# A nanobody on the strands of a DUF4442 protein

The starting design is a 120-residue nanobody that lays its CDR2 loop across the strands of a bacterial DUF4442 domain-containing protein, with CDR1 and CDR3 reaching nearby loops.

Target sequence: MKPINRLGRMVRLCKKLPQAWQSAALSKLFNGAVKFAGTAGIRIHQADYHQAEMRLGNKKRVQNHIKGVHAAATALLGESVTGLVFGLNVPDDKLPLLKAMDVNYVRRAQGSLKAVASLSEEQIVQIRSAEKGEVEVAVVITDEAGEEPVQARYLWAWVPKKR

Starting binder: QVQLVESGGGLVQPGGSLRLSCAASGFTFSNSVMTWVRQAPGKGPEWIAVILPGGATVRTDSTKGRFTISRDNAKNTLYLQMTSLKPEDTALYYCAKRDGGDFRNRLKYRGPGTQVTVSS

Predicted complex (target, then binder):
């Protein structure tokens, strides 16, 4: 993985570790920078320029009153995974910002959650080359029953840093 | 005017293989989340696999890794490679375009389906 920004250089360093340690190292890196994700116990399974996968355990700290993953933690999982794959493509002279999210809870989640986000090559070229813009980052969130309990959309933007 | 047309179904013996195809038109295929869903007689719809624009895939555990979703963006075509087929895989298989709309109508943008029958 050839990095184009500071986040990418740090991810590359994590990937130089033995494969068995990479998920833990990536998770520590992300959760150190994004404290709310760390509080929720979000774990990075994989990340590169085209895709990222994260997991969120159904632990007491993120449970609702009926012992399922809290709706807000589910939304955070989607923001985190889309933000990671998006952020890996944003040049260092641009500021990444979540512009909007739309989260629809369509069934009760069963157990822990897995989220996969990706960008198309066309979107990656746009992010890396345009002065500013916005993209919807595709995400799929599934539970232990193998169902999609949440349908969500995340709109990410990049703008020039102030100087 | 989303159009999705499945093909490649048929009768196959247990242990056999099939490759389903789905021809897509009327939308930007390469930017779309695409899915395969099946419906067996007397059962509700069961999602099988999803493929995201960047090529990442998510698949149901129920098929135990025997089915692989893929896409060819140059040909606007979605595929499902099925192997080690079993009688319980007998179903009508649908290709669908993901829409972030109504949960109850997840199959709003789908084709008519292609029948797969696994029988000795």
């Amino acid at each position: 993985m050839k990095p184009i920004n500071r986040l990418g250089r740090m991810v590359r360093l994590c990937k130089k570790l033995p494969q068995a340690w990479q998920s833990a190292a990536l998770s520590k890196l992300f959760n150190g920078a994004v404290k709310f994700a760390g509080t929720a116990g979000i774990r990075i399974h994989q990340a590169d320029y085209h895709q990222a996968e994260m997991r969120l355990g159904n632990k007491k700290r993120v449970q609702n009153h009926i012992k399922g993953v809290h709706a807000a933690a589910t939304a955070l999982l989607g923001e985190s995974v889309t933000g990671l794959v998006f952020g890996l493509n944003v040049p260092d002279d641009k500021l990444p910002l979540l512009k909007a999210m739309d989260v629809n809870y369509v069934r009760r989640a069963q157990g822990s959650l897995k989220a996969v986000a990706s960008l198309s090559e066309e979107q990656i070229v746009q992010i890396r080359s345009a002065e500013k813009g916005e993209v919807e980052v595709a995400v799929v969130i599934t539970d232990e029953a193998g169902e999609e309990p949440v349908q969500a959309r995340y709109l990410w933007a990049w703008v020039p840093k102030k100087r | 005017q989303v159009q999705l047309v499945e093909s490649g179904g048929g009768l196959v013996q247990p242990g056999g293989s099939l490759r389903l195809s789905c021809a897509a038109s009327g939308f930007t295929f390469s930017n779309s989340v695409m899915t395969w869903v099946r419906q067996a007689p007397g059962k509700g719809p069961e999602w099988i696999a999803v493929i995201l624009p960047g090529g990442a895939t998510v698949r149901t555990d129920s098929t135990k890794g025997r089915f692989t979703i893929s896409r060819d963006n140059a040909k606007n075509t979605l595929y499902l490679q099925m192997t080690s087929l079993k009688p319980e895989d007998t179903a009508l298989y649908y290709c669908a375009k993901r829409d972030g709309g109504d949960f109850r109508n997840r199959l709003k943008y789908r084709g008519p389906g292609t029948q797969v029958t696994v029988s000795s």

Numbering runs sequentially along each chain, without an antibody scheme. All structures and binding changes here come from a prediction model, and none is measured.

The binder's V50, L52, P53 and V58 cover a mostly nonpolar patch around the target's V116, A138 and V140. Nearby, binder N31, G54 and A56 hydrogen-bond to target S120, S118 and Q51, respectively, while binder R98 and R106 form salt bridges with target E148. This design is the first running best.

## The CDR2 patch and the CDR3 edge

Would one expect L to M at position 52, V to S at 58 and F to T at 103 to weaken binding? Yes, weaker binding is predicted. Binder L52 and V58 both rest on target V116 and V140, and the variant has no reliable placement. Lost nonpolar packing is a plausible cause, though the edits cannot be separated.

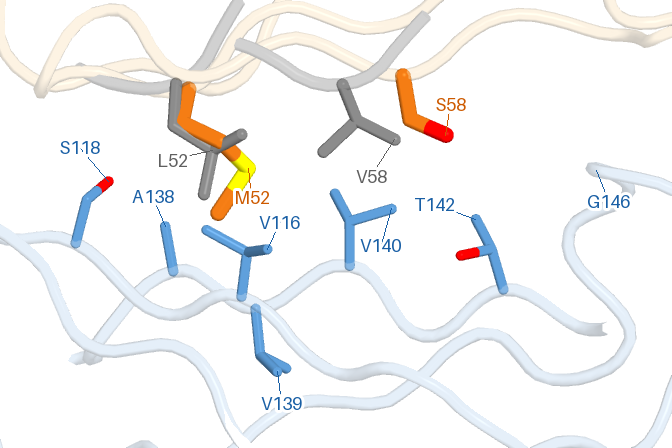
L to M at position 52 and V to S at 58 near target V116 and V140, with old side chains gray, new ones orange and target residues blue. These views use one predicted model apiece and draw its polar contacts as dashes; a bond that most other predictions lack is treated as absent in the text.

Does the variant with P to D at position 53, D to N at 99 and G to A at 100 bind more tightly or more loosely? More loosely, the model predicts, and its pose is uncertain. Binder P53 sits against target S120 and A138, where a charge may be unwelcome; the other two positions only graze the target.

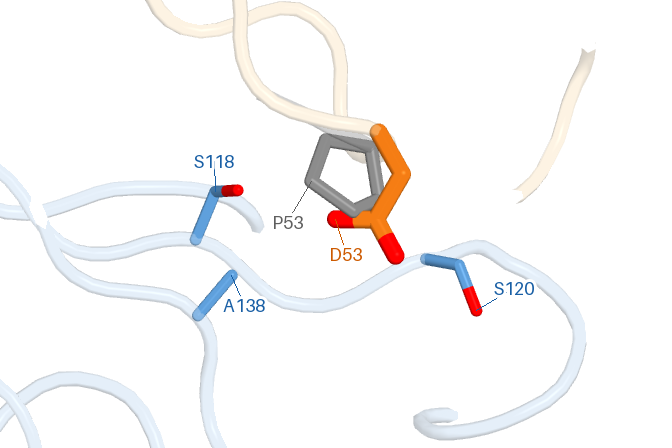
P to D at position 53, beside target S118, S120 and A138.

How do L to H at position 52, F to R at 103 and R to Y at 106 compare with the running best? Predicted binding is far weaker, with no clear docking arrangement. A polar ring replaces leucine on the nonpolar patch, and tyrosine cannot keep the salt bridge to target E148. Either could contribute.

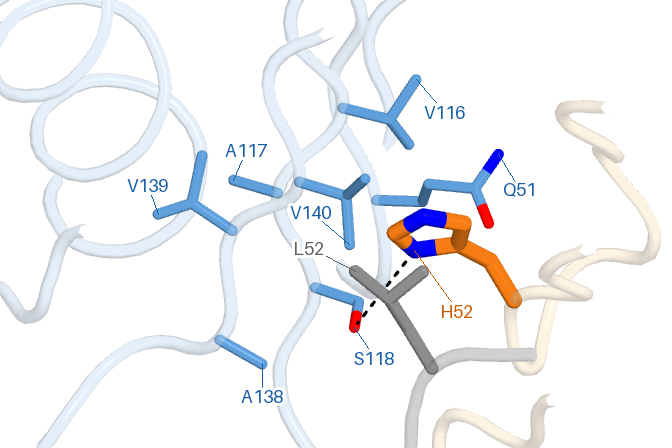
L to H at position 52, near target V116, A138 and V140.

Does R to H at position 106 make the association less stable? No, predicted stability is about the same. The salt bridge to target E148 goes, but histidine touches and hydrogen-bonds to target Q151, and binder D61 bonds to the backbone of target G146. These gains may offset the loss, but the edit is not kept.

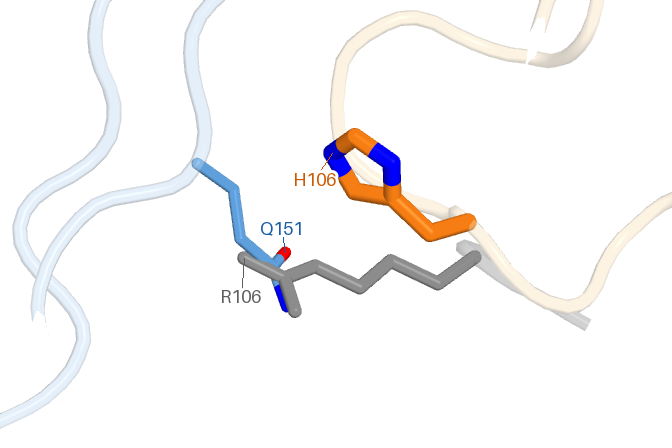
R to H at position 106 beside target Q151, with the old binder laid onto the new pose.

Is binding better after P to L at position 53? No, it is predicted to be worse, and the model cannot place the variant confidently. Proline's compact ring may both fit against target S120 and A138 and hold CDR2 in shape, which a longer, flexible leucine would do less well.

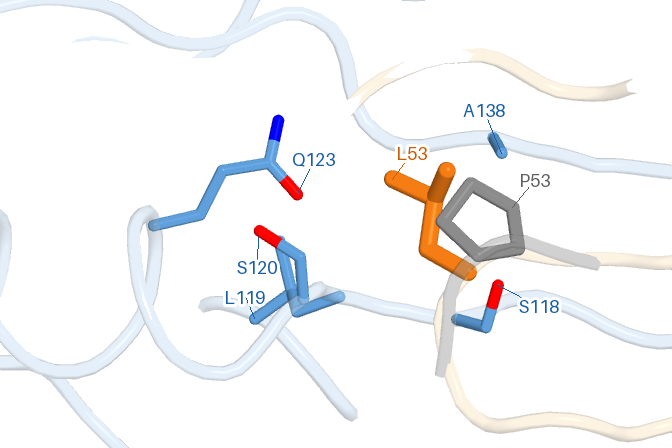
P to L at position 53, near target S120, Q123 and A138.

Does the variant with L to A at position 52 retain less affinity? Yes, far less is predicted. Leucine spans target V116, A117, S118, A138 and V140, whereas the alanine variant finds no dependable pose. A lone methyl group probably leaves too much of this patch uncovered.

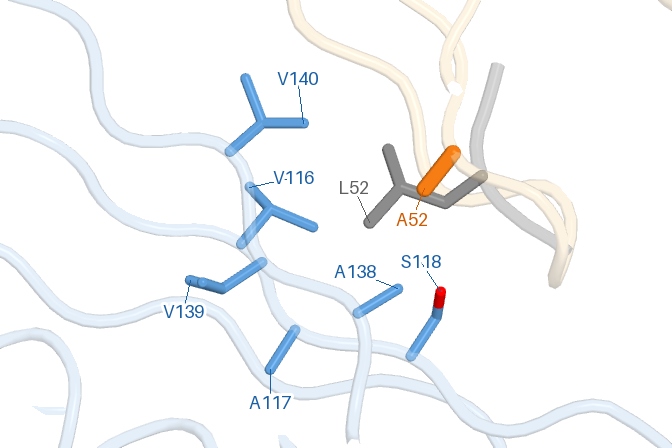
L to A at position 52, facing target V116, S118, A138 and V140.

Would one anticipate poorer binding from G to D at position 100? No, comparable binding is anticipated. A glancing contact with target R153 becomes a backbone hydrogen bond, and binder R98 bonds to the backbone of target V139. These contacts bring no evident benefit, so the starting design stays.

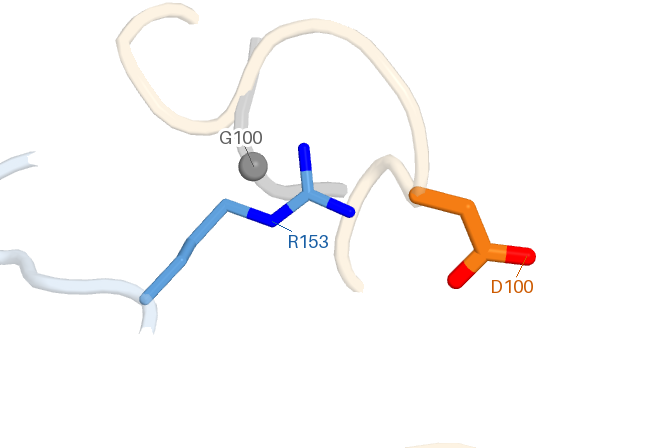
G to D at position 100 beside target R153, with the old binder laid onto the new pose.

Is the hold tighter or looser with P to S at position 53, A to G at 56 and R to K at 98? Much looser, by prediction, with no settled pose. Serine and glycine may make CDR2 too flexible, and lysine, though still positive, may not meet target E148 as arginine does.

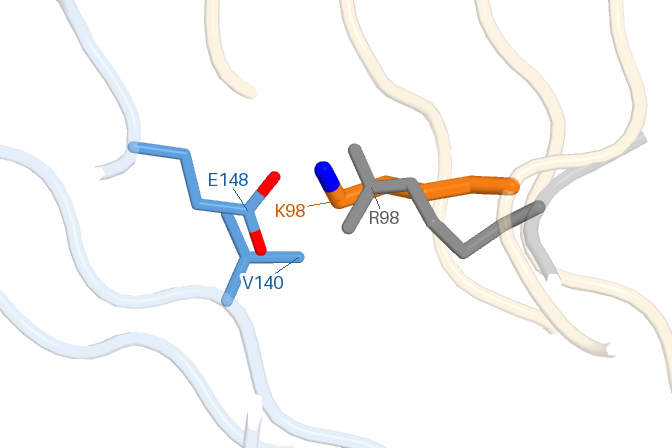
R to K at position 98 near target V140 and E148, with the variant laid onto the earlier pose.

## CDR1 and its neighbouring loops

How does the variant with S to W at position 30 bind? About as well as the running best, the model predicts. Serine only brushes target S120, while tryptophan lies against both S120 and E122. However, binder N31 and P53 lose their contacts with S120, and L52 leaves target V116. The trade appears even, and the edit is dropped.

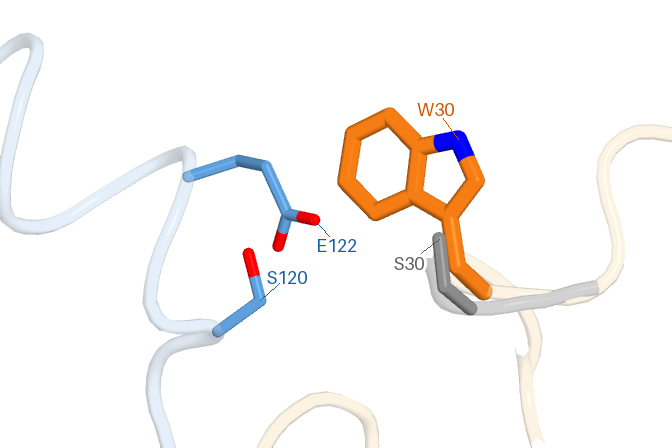
S to W at position 30, beside target S120 and E122.

Do G to R at position 54, D to A at 99 and G to R at 100 destabilize the association? Yes, greatly, according to the prediction. Binder G54 makes a backbone hydrogen bond to target S118, and a long arginine might crowd that close approach. Without a trustworthy pose, the CDR3 edits remain suspects too.

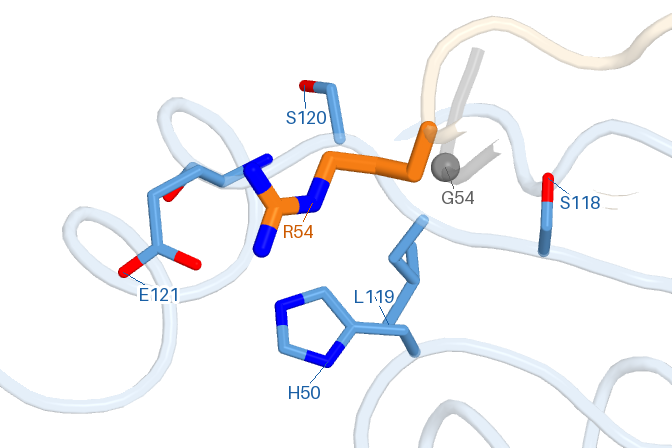
G to R at position 54 near target H50 and S118, with the variant laid onto the earlier pose.

Is binding better after P to T at position 53, G to Y at 54 and G to R at 100? No, it is computed to be far worse. The new contacts are uncertain, but replacing proline and glycine together could reshape the turn that meets target S118, S120 and A138.

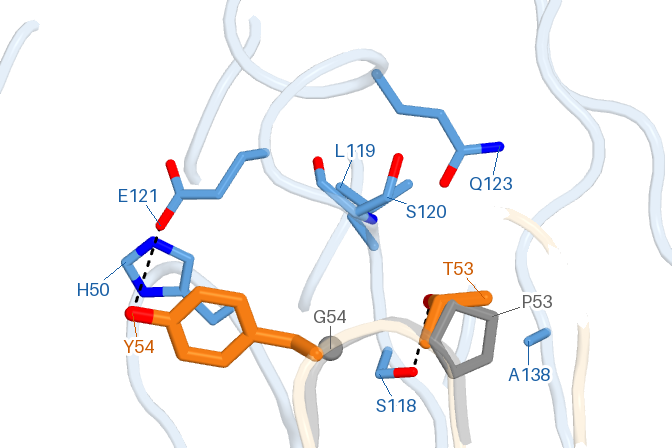
P to T at position 53 and G to Y at 54, near target H50, S118 and S120.

Is less affinity retained with V to I at position 33, P to L at 53 and D to N at 102? Yes, far less is expected, and no convincing pose emerges. Leucine at 53 is already unfavorable alone. The larger isoleucine might add crowding near target A138, while binder D102 has no steady contact to lose.

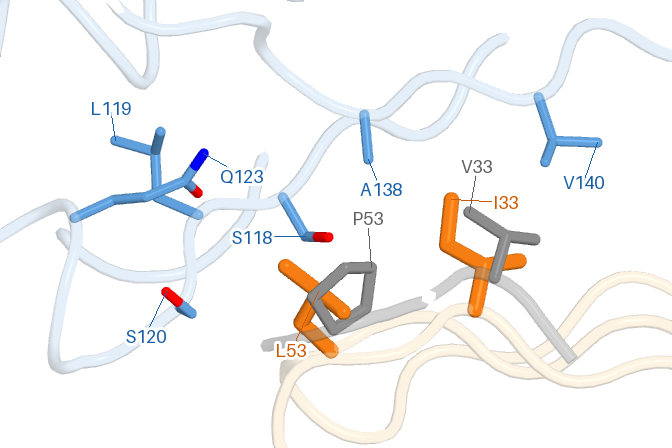
P to L at position 53 and V to I at 33, near target S120, A138 and V140.

## Across the strands and along their rim

Would one expect weaker binding from P to T at position 53, V to Y at 58 and R to N at 106? Yes, much weaker binding is predicted. The original residues engage target A138, V140 and E148, respectively, so several parts of the interface change at once. With the variant's placement unresolved, no single edit can be blamed.

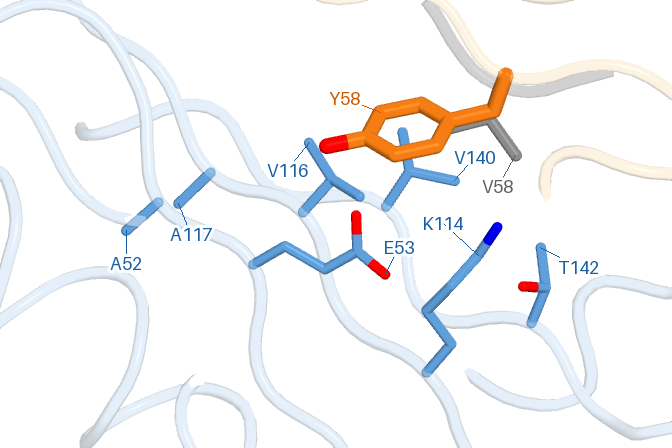
V to Y at position 58 near target V116, V140 and T142, with the variant laid onto the earlier pose.

Do L to F at position 52, R to Q at 98 and G to A at 100 tighten or loosen binding? They loosen it sharply in the model, leaving the pose in doubt. Phenylalanine's flat ring may fit leucine's site poorly, and neutral glutamine cannot form a salt bridge with target E148.

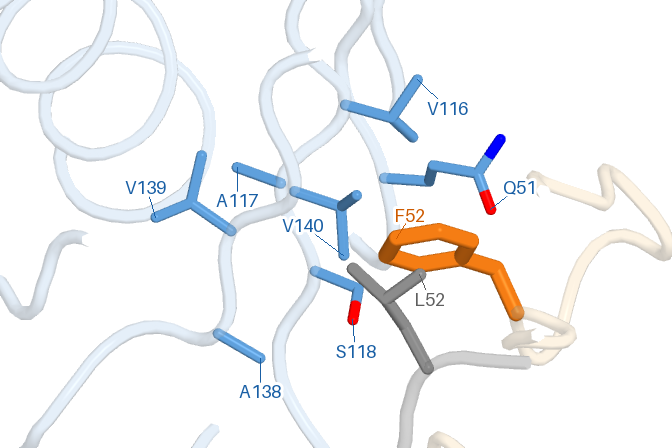
L to F at position 52, near target V116, A138 and V140.

How does A to Y at position 56 compare with the running best? It is predicted to bind more tightly and becomes the new running best. Alanine's contacts with target Q51 give way to a hydrogen bond with target K114 and packing against V116 and V140. Tyrosine seems suited to nonpolar ground with a polar neighbour. Elsewhere, binder F103 gains contact with target A100 and M101, while L52 leaves target A138.

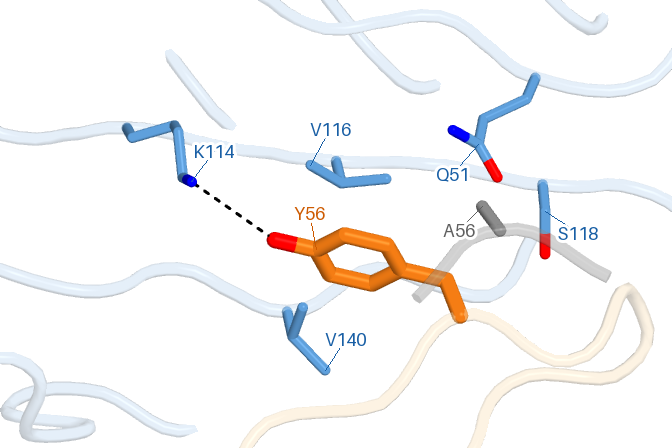
A to Y at position 56, near target Q51, K114, V116 and V140.

With Y56 in place, does N to Y at position 31 make the association less stable? Yes, modelled stability falls. The ring reaches target E122 and Q123 but gives up the hydrogen bond to S120, and binder Y56 slips off target V140. The new packing apparently fails to repay those losses, so N31 stays.

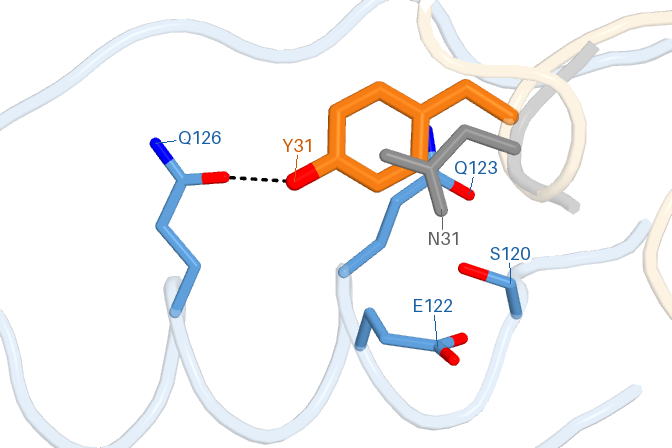
N to Y at position 31, beside target S120, E122 and Q123.

Is binding better after G to A at position 54, G to T at 100 and G to R at 101? Yes, it is predicted to be far better, and all three edits carry forward. In the previous running best, binder G54 and G101 have no steady contacts. Now A54 touches target H50 and restores the backbone bond to S118. Binder T100 bonds to target E136 and leans on R153, where glycine made only backbone bonds. Binder R101 also lies against R153, despite their like charges. Replacing glycines may stiffen the loops while adding contact surface, but the credit belongs to the set.

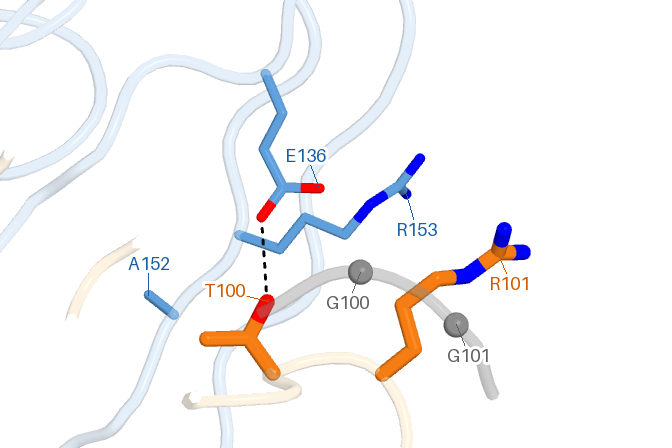
G to T at position 100 and G to R at 101 near target E136 and R153, with the old binder laid onto the new pose.

Does the variant with R to Y at position 106 retain less affinity? No, predicted affinity is about the same, and the running best stands. Arginine by now rests against target Q151, while tyrosine makes no lasting contact, suggesting that this position contributes little here.

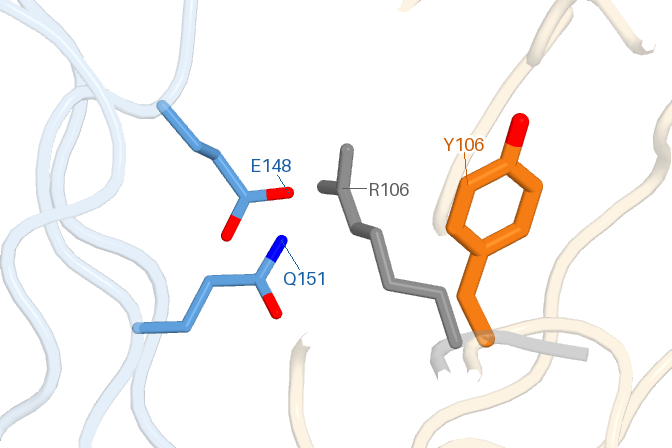
R to Y at position 106, near target E148 and Q151.

## What this target wants

The best design combines A to Y at position 56 with G to A at 54, G to T at 100 and G to R at 101. Its predicted binding is far better than the starting design's, with moderate confidence in the interface.

Final binder: QVQLVESGGGLVQPGGSLRLSCAASGFTFSNSVMTWVRQAPGKGPEWIAVILPAGYTVRTDSTKGRFTISRDNAKNTLYLQMTSLKPEDTALYYCAKRDTRDFRNRLKYRGPGTQVTVSS

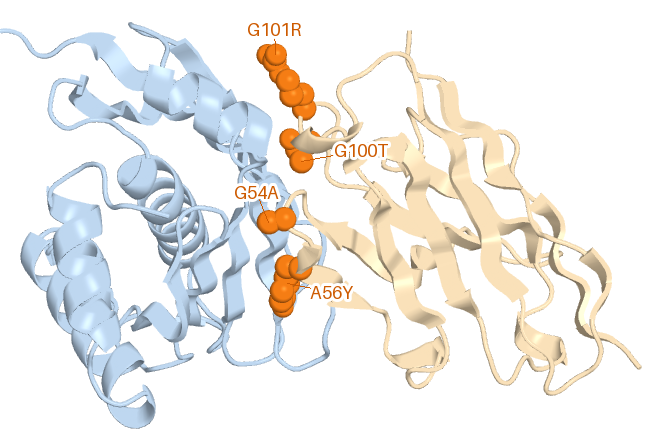
The final complex, with the target pale blue, the binder pale orange and side chains that differ from the start as orange spheres.

The predictions favor a binder centred on CDR2, with leucine at 52 covering target V116 and V140, proline at 53 against target S120 and A138, and tyrosine at 56 reaching target K114. Around that core, they favor N31 as a hydrogen-bond partner for target S120 and, as a group, a small A54, a polar T100 and a long R101. Binder R98 keeps its salt bridge to target E148, although it is never edited alone. Positions 30 and 106 appear more tolerant.

The clearest things to avoid are shrinking L52 to alanine, exchanging P53 for leucine and putting tyrosine at 31. Bulky residues at 54 also look risky, though they appear only alongside other edits.